Designing a minibinder against urease accessory protein UreE

How can a small helical protein cover a surface where hydrophobic side chains lie among charged ones? Burying a hydrophobic group is generally favorable, but taking water away from a charge has a cost. This site on urease accessory protein UreE from Bacillales poses both problems at once, with isoleucines and a leucine set among arginines, lysines and glutamates on its strands and loops.

The target sequence is: MIIEKVVTNIEKMDQEEIKKRHIEKVYLESAHLVKRIQRVKTDHGNELGIRLKEPKDLLAGDVLHMDDKNMIIIDVLTDDLLVISPRSIKEMGTIAHQLGNRHLPAQFEENDMLVQYDYLVEELLQELEIPYKREDRKVKQAFRHIGHSHG

The starting minibinder, 76 residues long, is: QEDDSPVFSPAEMRLLARVRREALGDPGFIADAREFYGATDDPASIRRAAARYLAFFIRLYVRQYRREQRERRRRQ

Backbone model:
């Protein structure tokens, strides 16, 4: 099966529409969400060719295929994250600037900064006394580098 | 069974020419082909990986096209 577009995302669907269908999953590492073109295998052993025409990343919960009885969705594997919880704008500015200087991609929630685990980053957070925790989490979207045009 | 025939119609040949041109001109396609087949940095190794990867996608495109043509004829 060729997938040329994402049909929808499960977050946009009514629960009744989801419950009507058997769910088949494509498990992806978060780093692979940026791949508009890839050969993948579902948890049922079905091979798919993803070849998206739009210049847009895949997201967790993206529906690749849907008919009356079945749907195929993306399920993202966990990342080992540092969840950084700065106590002030000064602390957020300090850590974001330092990690930005190291070219580390990050994601932001309302009060938290997320980066992939790196032992040197953990040491820096300890040195700066900035609150953080390490946890396994499924991210919605890929981590991307800031600054350079990527193909 | 008929969907897997290696003999292509003129319409199928036009589809394949477009898919081939678009895929081989896409750095993302080449990068994924290299990763999937474990290609070395040797240009010949990369070309072989890309050719194998393209063959997979071509097969899927032709199979889907043939299925759609059969369904179209049934509705007419």
């Amino acid at each position: 099966m060729i997938i040329e577009k994402v049909v929808t995302n499960i977050e946009k669907m009514d629960q009744e529409e989801i419950k009507k269908r058997h769910i088949e999953k494509v498990y992806l590492e978060s780093a692979h969400l940026v791949k508009r073109i890839q050969r993948v295998k579902t948890d049922h052993g079905n091979e798919l060719g993803i070849r998206l025409k739009e210049p847009k990343d895949l997201l967790a919960g993206d529906v690749l295929h849907m008919d009356d009885k079945n749907m195929i969705i993306i399920d993202v594997l966990t990342d080992d994250l540092l969840v950084i919880s700065p106590r002030s704008i000064k602390e957020m500015g300090t850590i974001a600037h330092q990690l930005g200087n190291r070219h580390l991609p990050a994601q932001f929630e309302e009060n938290d900064m997320l980066v992939q685990y790196d032992y040197l980053v953990e040491e820096l957070l300890q040195e700066l006394e900035i609150p953080y925790k390490r946890e396994d989490r499924k991210v919605k979207q890929a981590f991307r580098h800031i600054g350079h045009s990527h193909g | 069974q008929e969907d897997d025939s290696p003999v292509f119609s003129p319409a199928e040949m036009r589809l394949l020419a477009r898919v081939r041109r678009e895929a081989l001109g896409d750095p993302g396609f080449i990068a994924d082909a290299r990763e999937f087949y474990g290609a070395t940095d040797d240009p010949a190794s990369i070309r072989r990986a890309a050719a194998r990867y393209l063959a997979f996608f071509i097969r899927l495109y032709v199979r889907q096209y043939r299925r759609e043509q059969r369904e179209r004829r049934r509705r007419q």

All structures and outcomes here are computed predictions, and none has been tested in the laboratory. Each variant is made from, and compared with, the baseline, meaning the best design so far, initially the starting one. Replacements are always in the binder, and target residues are identified as such.

What happens with Gly28→Ile in helix 2 and Leu60→Trp in helix 3?

Prediction: The variant is a far poorer predicted binder. In the baseline, Gly28 has no steady partner, while Leu60 rests against target Ile2. The variant cannot be placed reliably on the target. Added bulk may crowd the interface, but either replacement could be responsible.

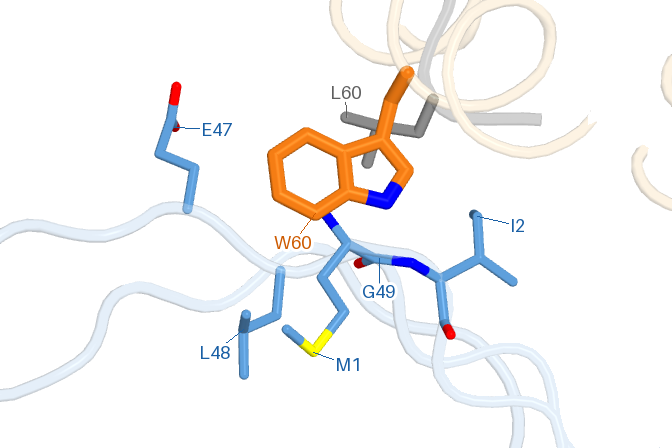
Leu60→Trp is overlaid on the baseline pose near target Ile2 and Leu48, with the old side chain gray, the new one orange and target residues blue. Throughout, dashed lines are the polar contacts of just the one model drawn; the text counts only contacts that most of the models share.

How does Gln64→Tyr, further along helix 3, fare?

Prediction: It is predicted to weaken binding greatly. Gln64 only grazes target Ile2, and with tyrosine no dependable complex emerges. So marginal a contact does not explain so large a loss.

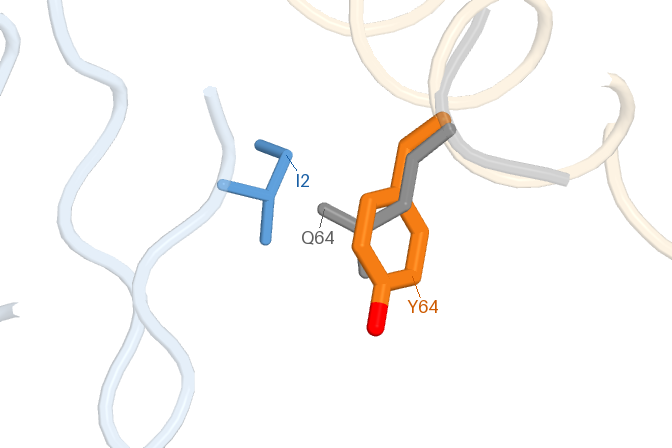
Gln64→Tyr is overlaid on the baseline pose beside target Ile2.

What follows from combining Tyr53→Phe and Phe57→Trp in helix 3?

Prediction: A much poorer predicted binder results. Tyr53 lies against target Arg39 and hydrogen-bonds to its backbone, while Phe57 covers target Ile2, Ile37, Gln38 and Gly49. Phenylalanine lacks the hydroxyl for that bond, and tryptophan may be too large, but the variant's placement is uncertain and the two effects cannot be separated.

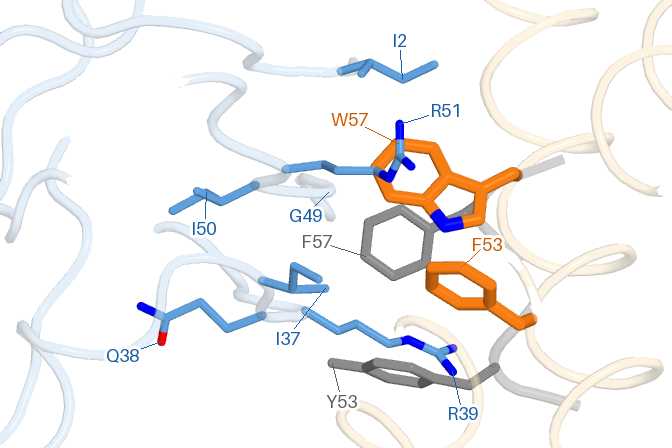
Tyr53→Phe and Phe57→Trp appear with target Ile2, Ile37, Arg39 and Gly49.

What about Glu22→Leu in helix 1 with Tyr61→Arg in helix 3?

Prediction: The pair is predicted to weaken binding sharply. Glu22 forms a salt bridge with target Arg51, and Tyr61 touches target Ile2, Glu4 and Arg51, hydrogen-bonding to the latter two. The variant has no trustworthy pose. Removing an acid while adding a positive charge near that arginine is plausibly unfavorable.

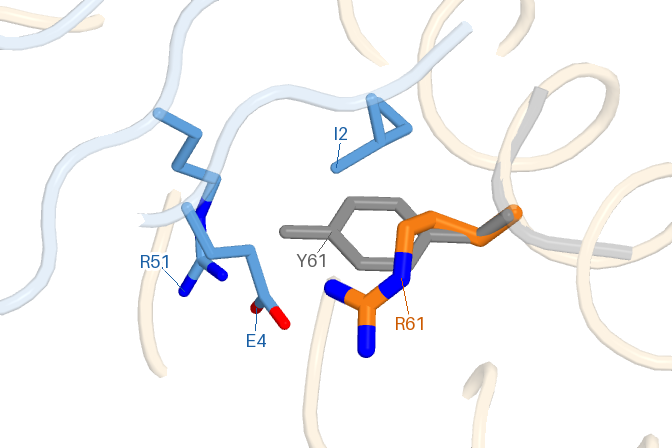
Tyr61→Arg is overlaid on the baseline pose near target Ile2, Glu4 and Arg51.

How do Glu35→Tyr in helix 2 and Phe57→Leu compare with the baseline?

Prediction: Together they make a far poorer predicted binder. Binder Glu35 pairs with target Lys35, a salt bridge that neutral tyrosine cannot form, and leucine offers the target's strands less surface than the Phe57 ring. Either loss could matter, and the new contacts remain unresolved.

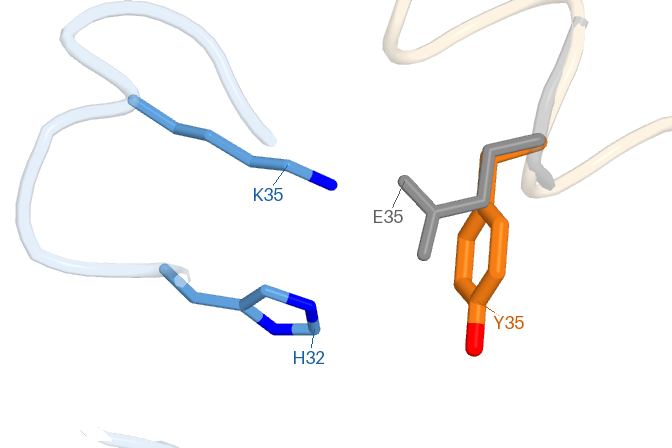
Glu35→Tyr is overlaid on the baseline pose near target His32 and Lys35.

What is the effect of Tyr53→Val with Phe57→Thr?

Prediction: Binding is predicted to weaken severely. Two rings give way to short, branched side chains, and no convincing complex forms in the model. These probably cannot span the surface from target Arg39 to Ile2, and both are also less comfortable in a helix.

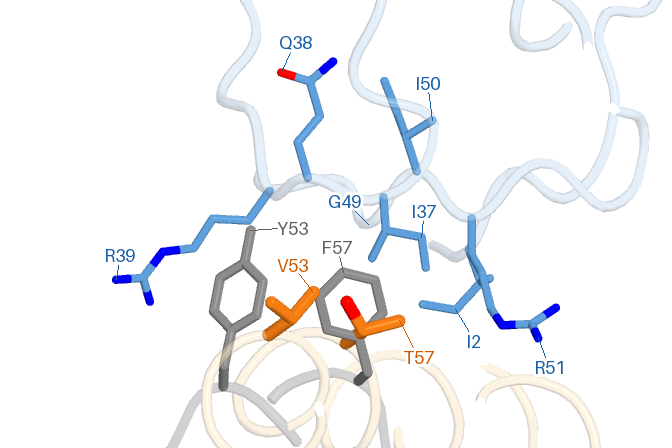
Tyr53→Val and Phe57→Thr appear with target Ile2, Ile37, Arg39 and Gly49.

Where does Glu22→Val with Leu60→Gln rank?

Prediction: Predicted binding is about the same, and the baseline stays. Val22 leans on target Arg51 in place of the salt bridge, while Tyr61 stops packing against that arginine. Gln60 keeps the contact with target Ile2 and adds a hydrogen bond to the backbone of target Met1. The gains and losses may cancel.

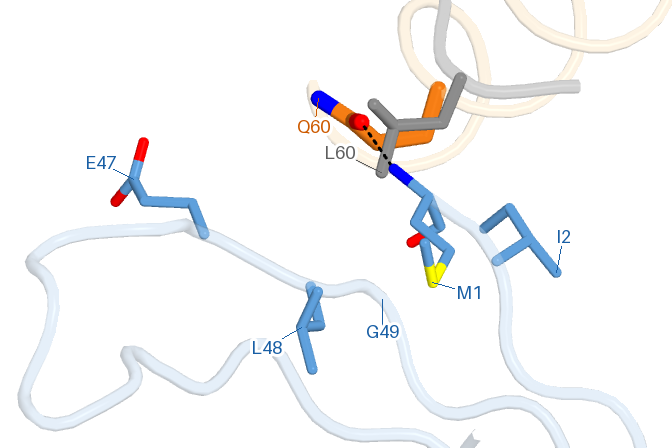
Leu60→Gln appears with target Met1, Ile2 and Leu48.

What do Asp26→Ala, in the loop after helix 1, and Phe57→Tyr do?

Prediction: They yield a much poorer predicted binder. Asp26 makes a salt bridge with target Arg36 and touches target Ile37. Alanine gives up the charge, while tyrosine may push a hydroxyl into the largely nonpolar surroundings of Phe57. With no reliable pose, both explanations stay open.

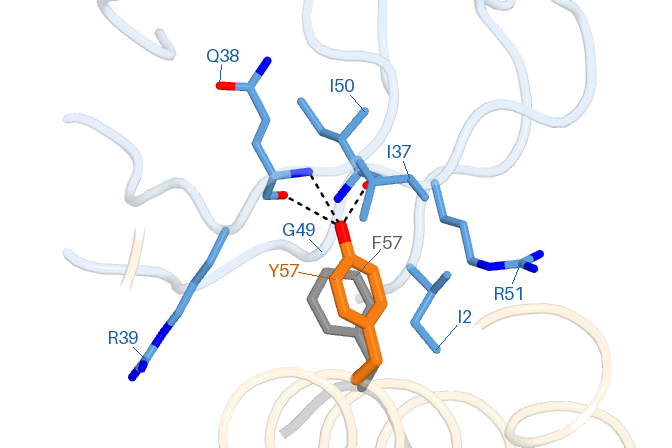
Phe57→Tyr appears with target Ile2, Ile37, Gln38 and Gly49.

How does the design respond to Gln64→Phe?

Prediction: This replacement is predicted to weaken binding greatly. The light touch of Gln64 on target Ile2 again offers little explanation, and the variant's position is uncertain. Since tyrosine and phenylalanine fare alike, the ring is a likelier cause than the hydroxyl.

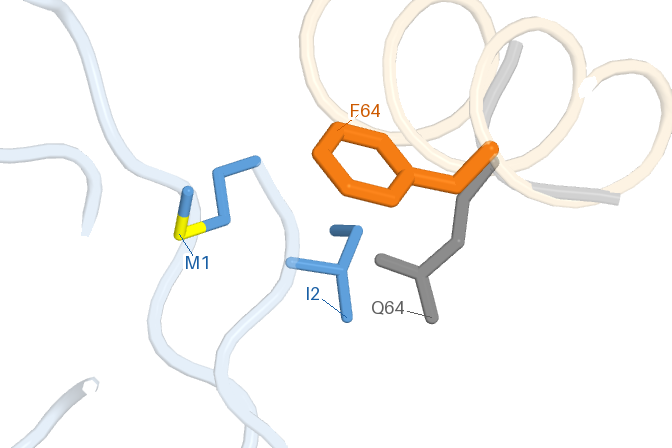
Gln64→Phe is overlaid on the baseline pose near target Met1 and Ile2.

What does Asp32→Leu in helix 2 change?

Prediction: The design becomes a far poorer predicted binder. Asp32 forms a salt bridge with target Lys35 and lies against target Gln38. The variant finds no dependable placement, which suggests that a purely hydrophobic side chain is a poor match for these polar neighbors.

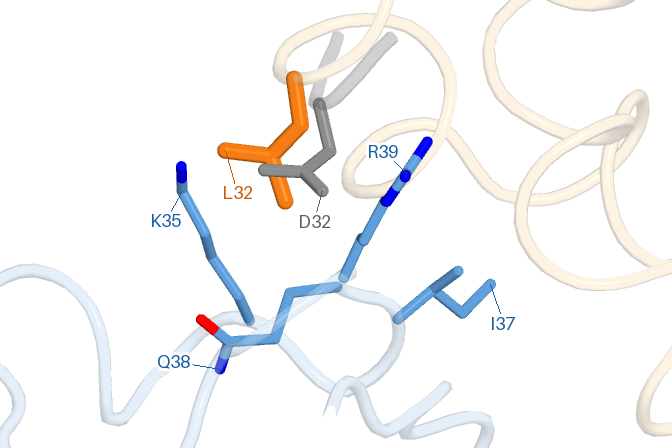
Asp32→Leu is overlaid on the baseline pose near target Lys35 and Gln38.

What comes of Phe56→Asn in helix 3?

Prediction: A large weakening of binding is predicted. Phe56 spreads across target Arg39, Glu47 and Leu48, where even the charged residues offer carbon chains for a ring to cover. Small, polar asparagine probably cannot fill that space, although its own contacts cannot be established.

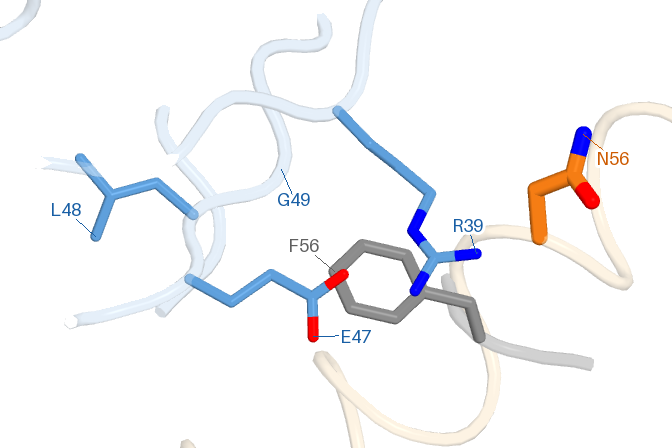
Phe56→Asn appears with target Arg39, Glu47, Leu48 and Gly49.

How does Asp32→Glu fare?

Prediction: The variant is a far better predicted binder and becomes the baseline. Glu32 keeps the salt bridge with target Lys35 and now packs against that lysine and target Ile37 instead of Gln38. Elsewhere, Phe57 gains contact with target Ile50 and Arg51, while Tyr61 loses its packing on that arginine. The extra methylene presumably lets the acid reach its partner while the binder settles more closely onto the strands.

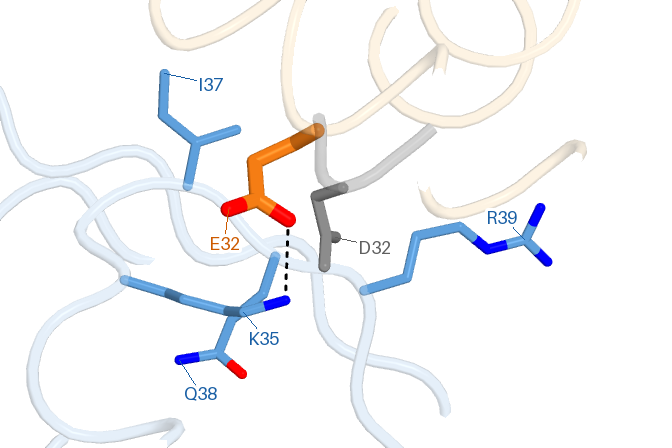
Asp32→Glu appears with target Lys35, Ile37, Gln38 and Arg39.

With Glu32 in place, what does Phe57→Ser do?

Prediction: It is predicted to weaken binding drastically. In this baseline the ring lies over target Gly49, Ile50 and Arg51. Glycine has no side chain, so it likely leaves a hollow that a ring can fill and serine cannot. The variant has no reliable bound arrangement.

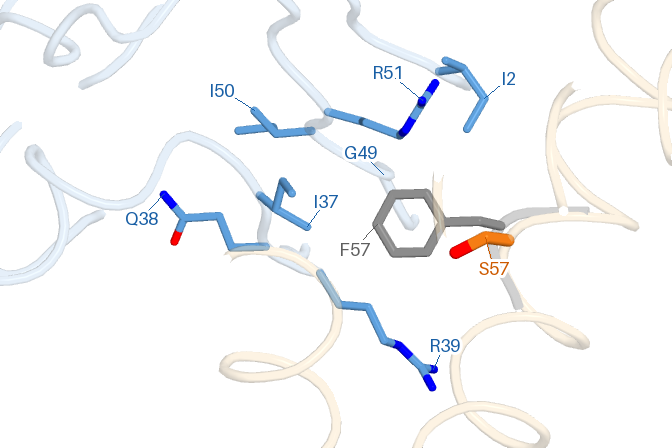
Phe57→Ser is overlaid on the baseline pose near target Gly49, Ile50 and Arg51.

What is the outcome of Glu32→Asn?

Prediction: This is a poorer predicted binder. Asn32 still touches target Lys35 and hydrogen-bonds to the backbone of target Ile37, but the salt bridge is gone. Some contacts appear elsewhere, including a hydrogen bond from Glu35 to target His32. Helix 3, however, loses the Arg59 salt bridge to target Glu47, the Leu60 contact with target Leu48 and the Gln64 hydrogen bond to the backbone of target Ile2. Taken together, the variants at binder position 32 suggest that both charge and reach matter.

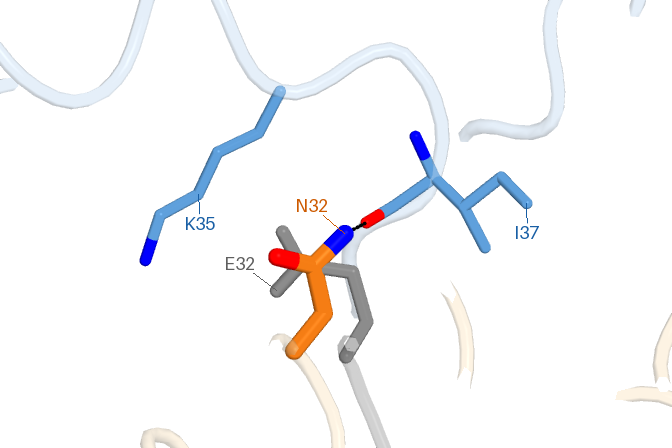
Glu32→Asn appears with target Lys35 and Ile37.

How does Phe57→Ile compare?

Prediction: Isoleucine makes a much poorer predicted binder. The ring over target Gly49, Ile50 and Arg51 is removed, and the model cannot settle on a complex. Hydrophobicity alone seems insufficient here, so the flat shape of phenylalanine probably counts.

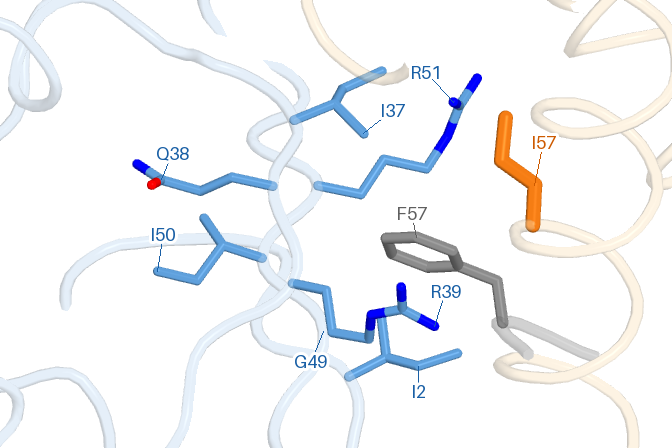
Phe57→Ile appears with target Ile37, Gly49, Ile50 and Arg51.

What happens when Ala23→Leu in helix 1 accompanies Gly28→Asp?

Prediction: The pair is predicted to strengthen binding, and both replacements join Glu32 in the baseline. Ala23 has no steady contact, and Gly28 merely brushes target Ile37. In their place, Leu23 rests on target Arg51, and Asp28 lies against target Arg36 and forms a salt bridge with it. Glu32 shifts its packing from target Ile37 to Gln38, and Phe57 from target Arg51 to Ile37. Engaging the two arginines plausibly extends the interface, though neither replacement can be credited alone.

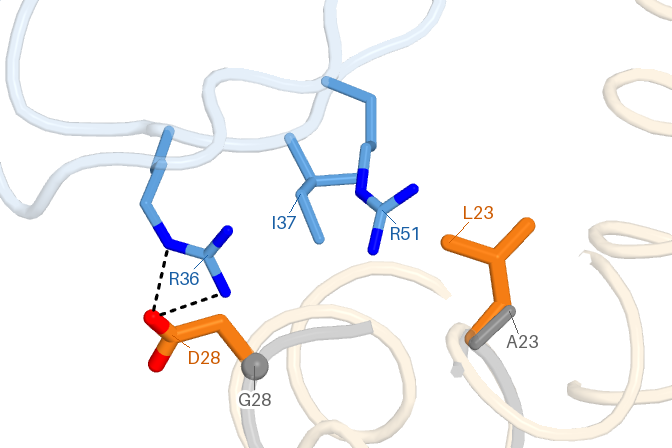
Ala23→Leu and Gly28→Asp appear with target Arg36, Ile37 and Arg51.

What about Phe36→Gln in helix 2 with Asp42→Glu in the following loop?

Prediction: Predicted binding is essentially unchanged, so neither is kept. Gln36 gives up the contact that Phe36 makes with target Arg39, and position 42 has no steady partner with either acid. Phe57 regains target Arg51, while Glu32 loses target Gln38. The Phe36 ring appears dispensable in this setting.

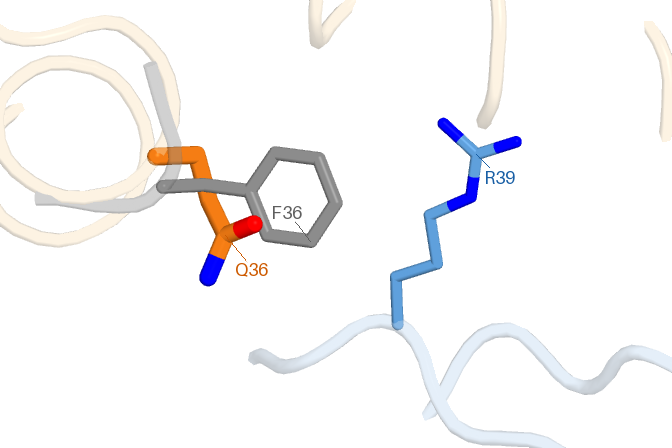
Phe36→Gln appears beside target Arg39.

What is the effect of Phe29→Trp in helix 2?

Prediction: It gives a poorer predicted binder. Either ring rests on target Ile37, but with tryptophan present, Phe57 loses its contact with that residue and Glu32 gains one. Arg18 also moves away from the like charge of target Lys53, which should if anything help. The larger ring may disturb the packing shared around the isoleucine.

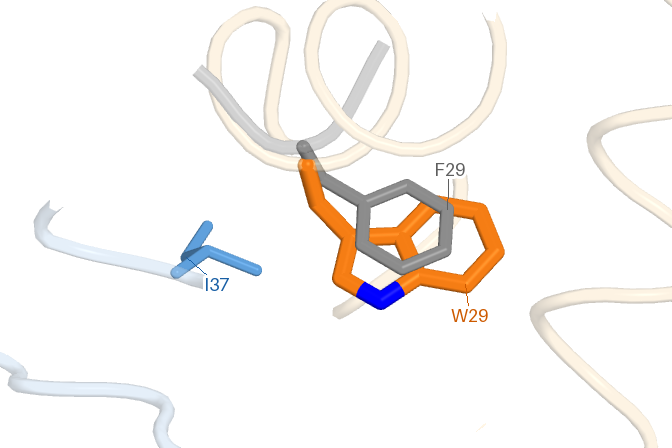
Phe29→Trp appears beside target Ile37.

How do Leu23→Tyr and Asp28→Glu fare together?

Prediction: They are predicted to weaken binding. Tyr23 still meets target Arg51, and Glu28 keeps the salt bridge with target Arg36 but no longer packs against it. Asp26 takes over from Glu22 in pairing with target Arg51, Phe57 loses target Ile2, and Arg18 moves away from target Lys53. The larger side chains may unsettle their neighbors, although their separate effects are unknown.

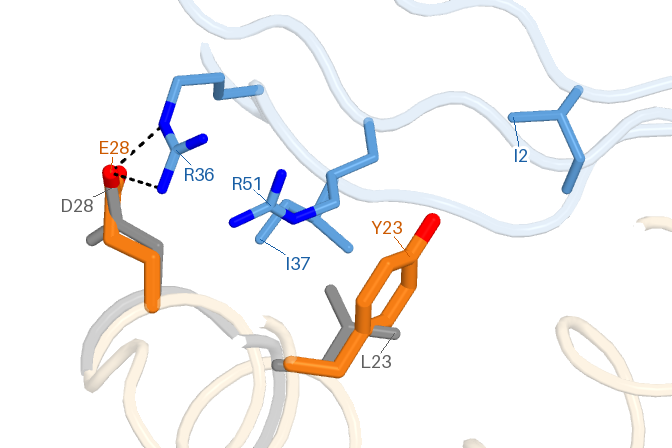
Leu23→Tyr and Asp28→Glu appear with target Ile2, Arg36, Ile37 and Arg51.

The best design of the series carries Ala23→Leu, Gly28→Asp and Asp32→Glu. It is a far better predicted binder than the start, and its interface is modelled with confidence.

Its sequence is: QEDDSPVFSPAEMRLLARVRRELLGDPDFIAEAREFYGATDDPASIRRAAARYLAFFIRLYVRQYRREQRERRRRQ

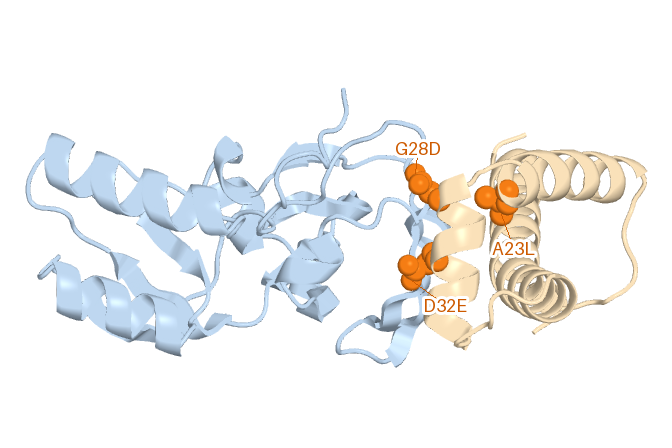
The whole final complex shows the target in pale blue and the binder in pale orange, with Leu23, Asp28 and Glu32 as orange spheres.

Against this target, the predictions favor a closely fitted aromatic center bordered by acids. Phenylalanines at binder positions 56 and 57 cover the strands around target Gly49, and Phe29 is preferred to tryptophan on target Ile37. Tyr53 hydrogen-bonds to the backbone of target Arg39, and Tyr61 to target Glu4 and Arg51, although neither tyrosine is tested alone.

At the border, the clearest preference is for glutamate at binder position 32, facing target Lys35. Aspartate at 28 and leucine at 23 are favored as a pair, meeting target Arg36 and Arg51 respectively, while binder Glu22, Asp26 and Glu35 supply further salt bridges. Binder positions 22, 36, 42 and 60 tolerate some change in the combinations tried.

The predictions argue against trading Phe56 or Phe57 for smaller side chains, removing the charge at binder position 32, putting an aromatic ring at 64, or enlarging 23 and 28 together beyond leucine and aspartate. They favor side chains whose length and shape suit their place as closely as their chemistry does.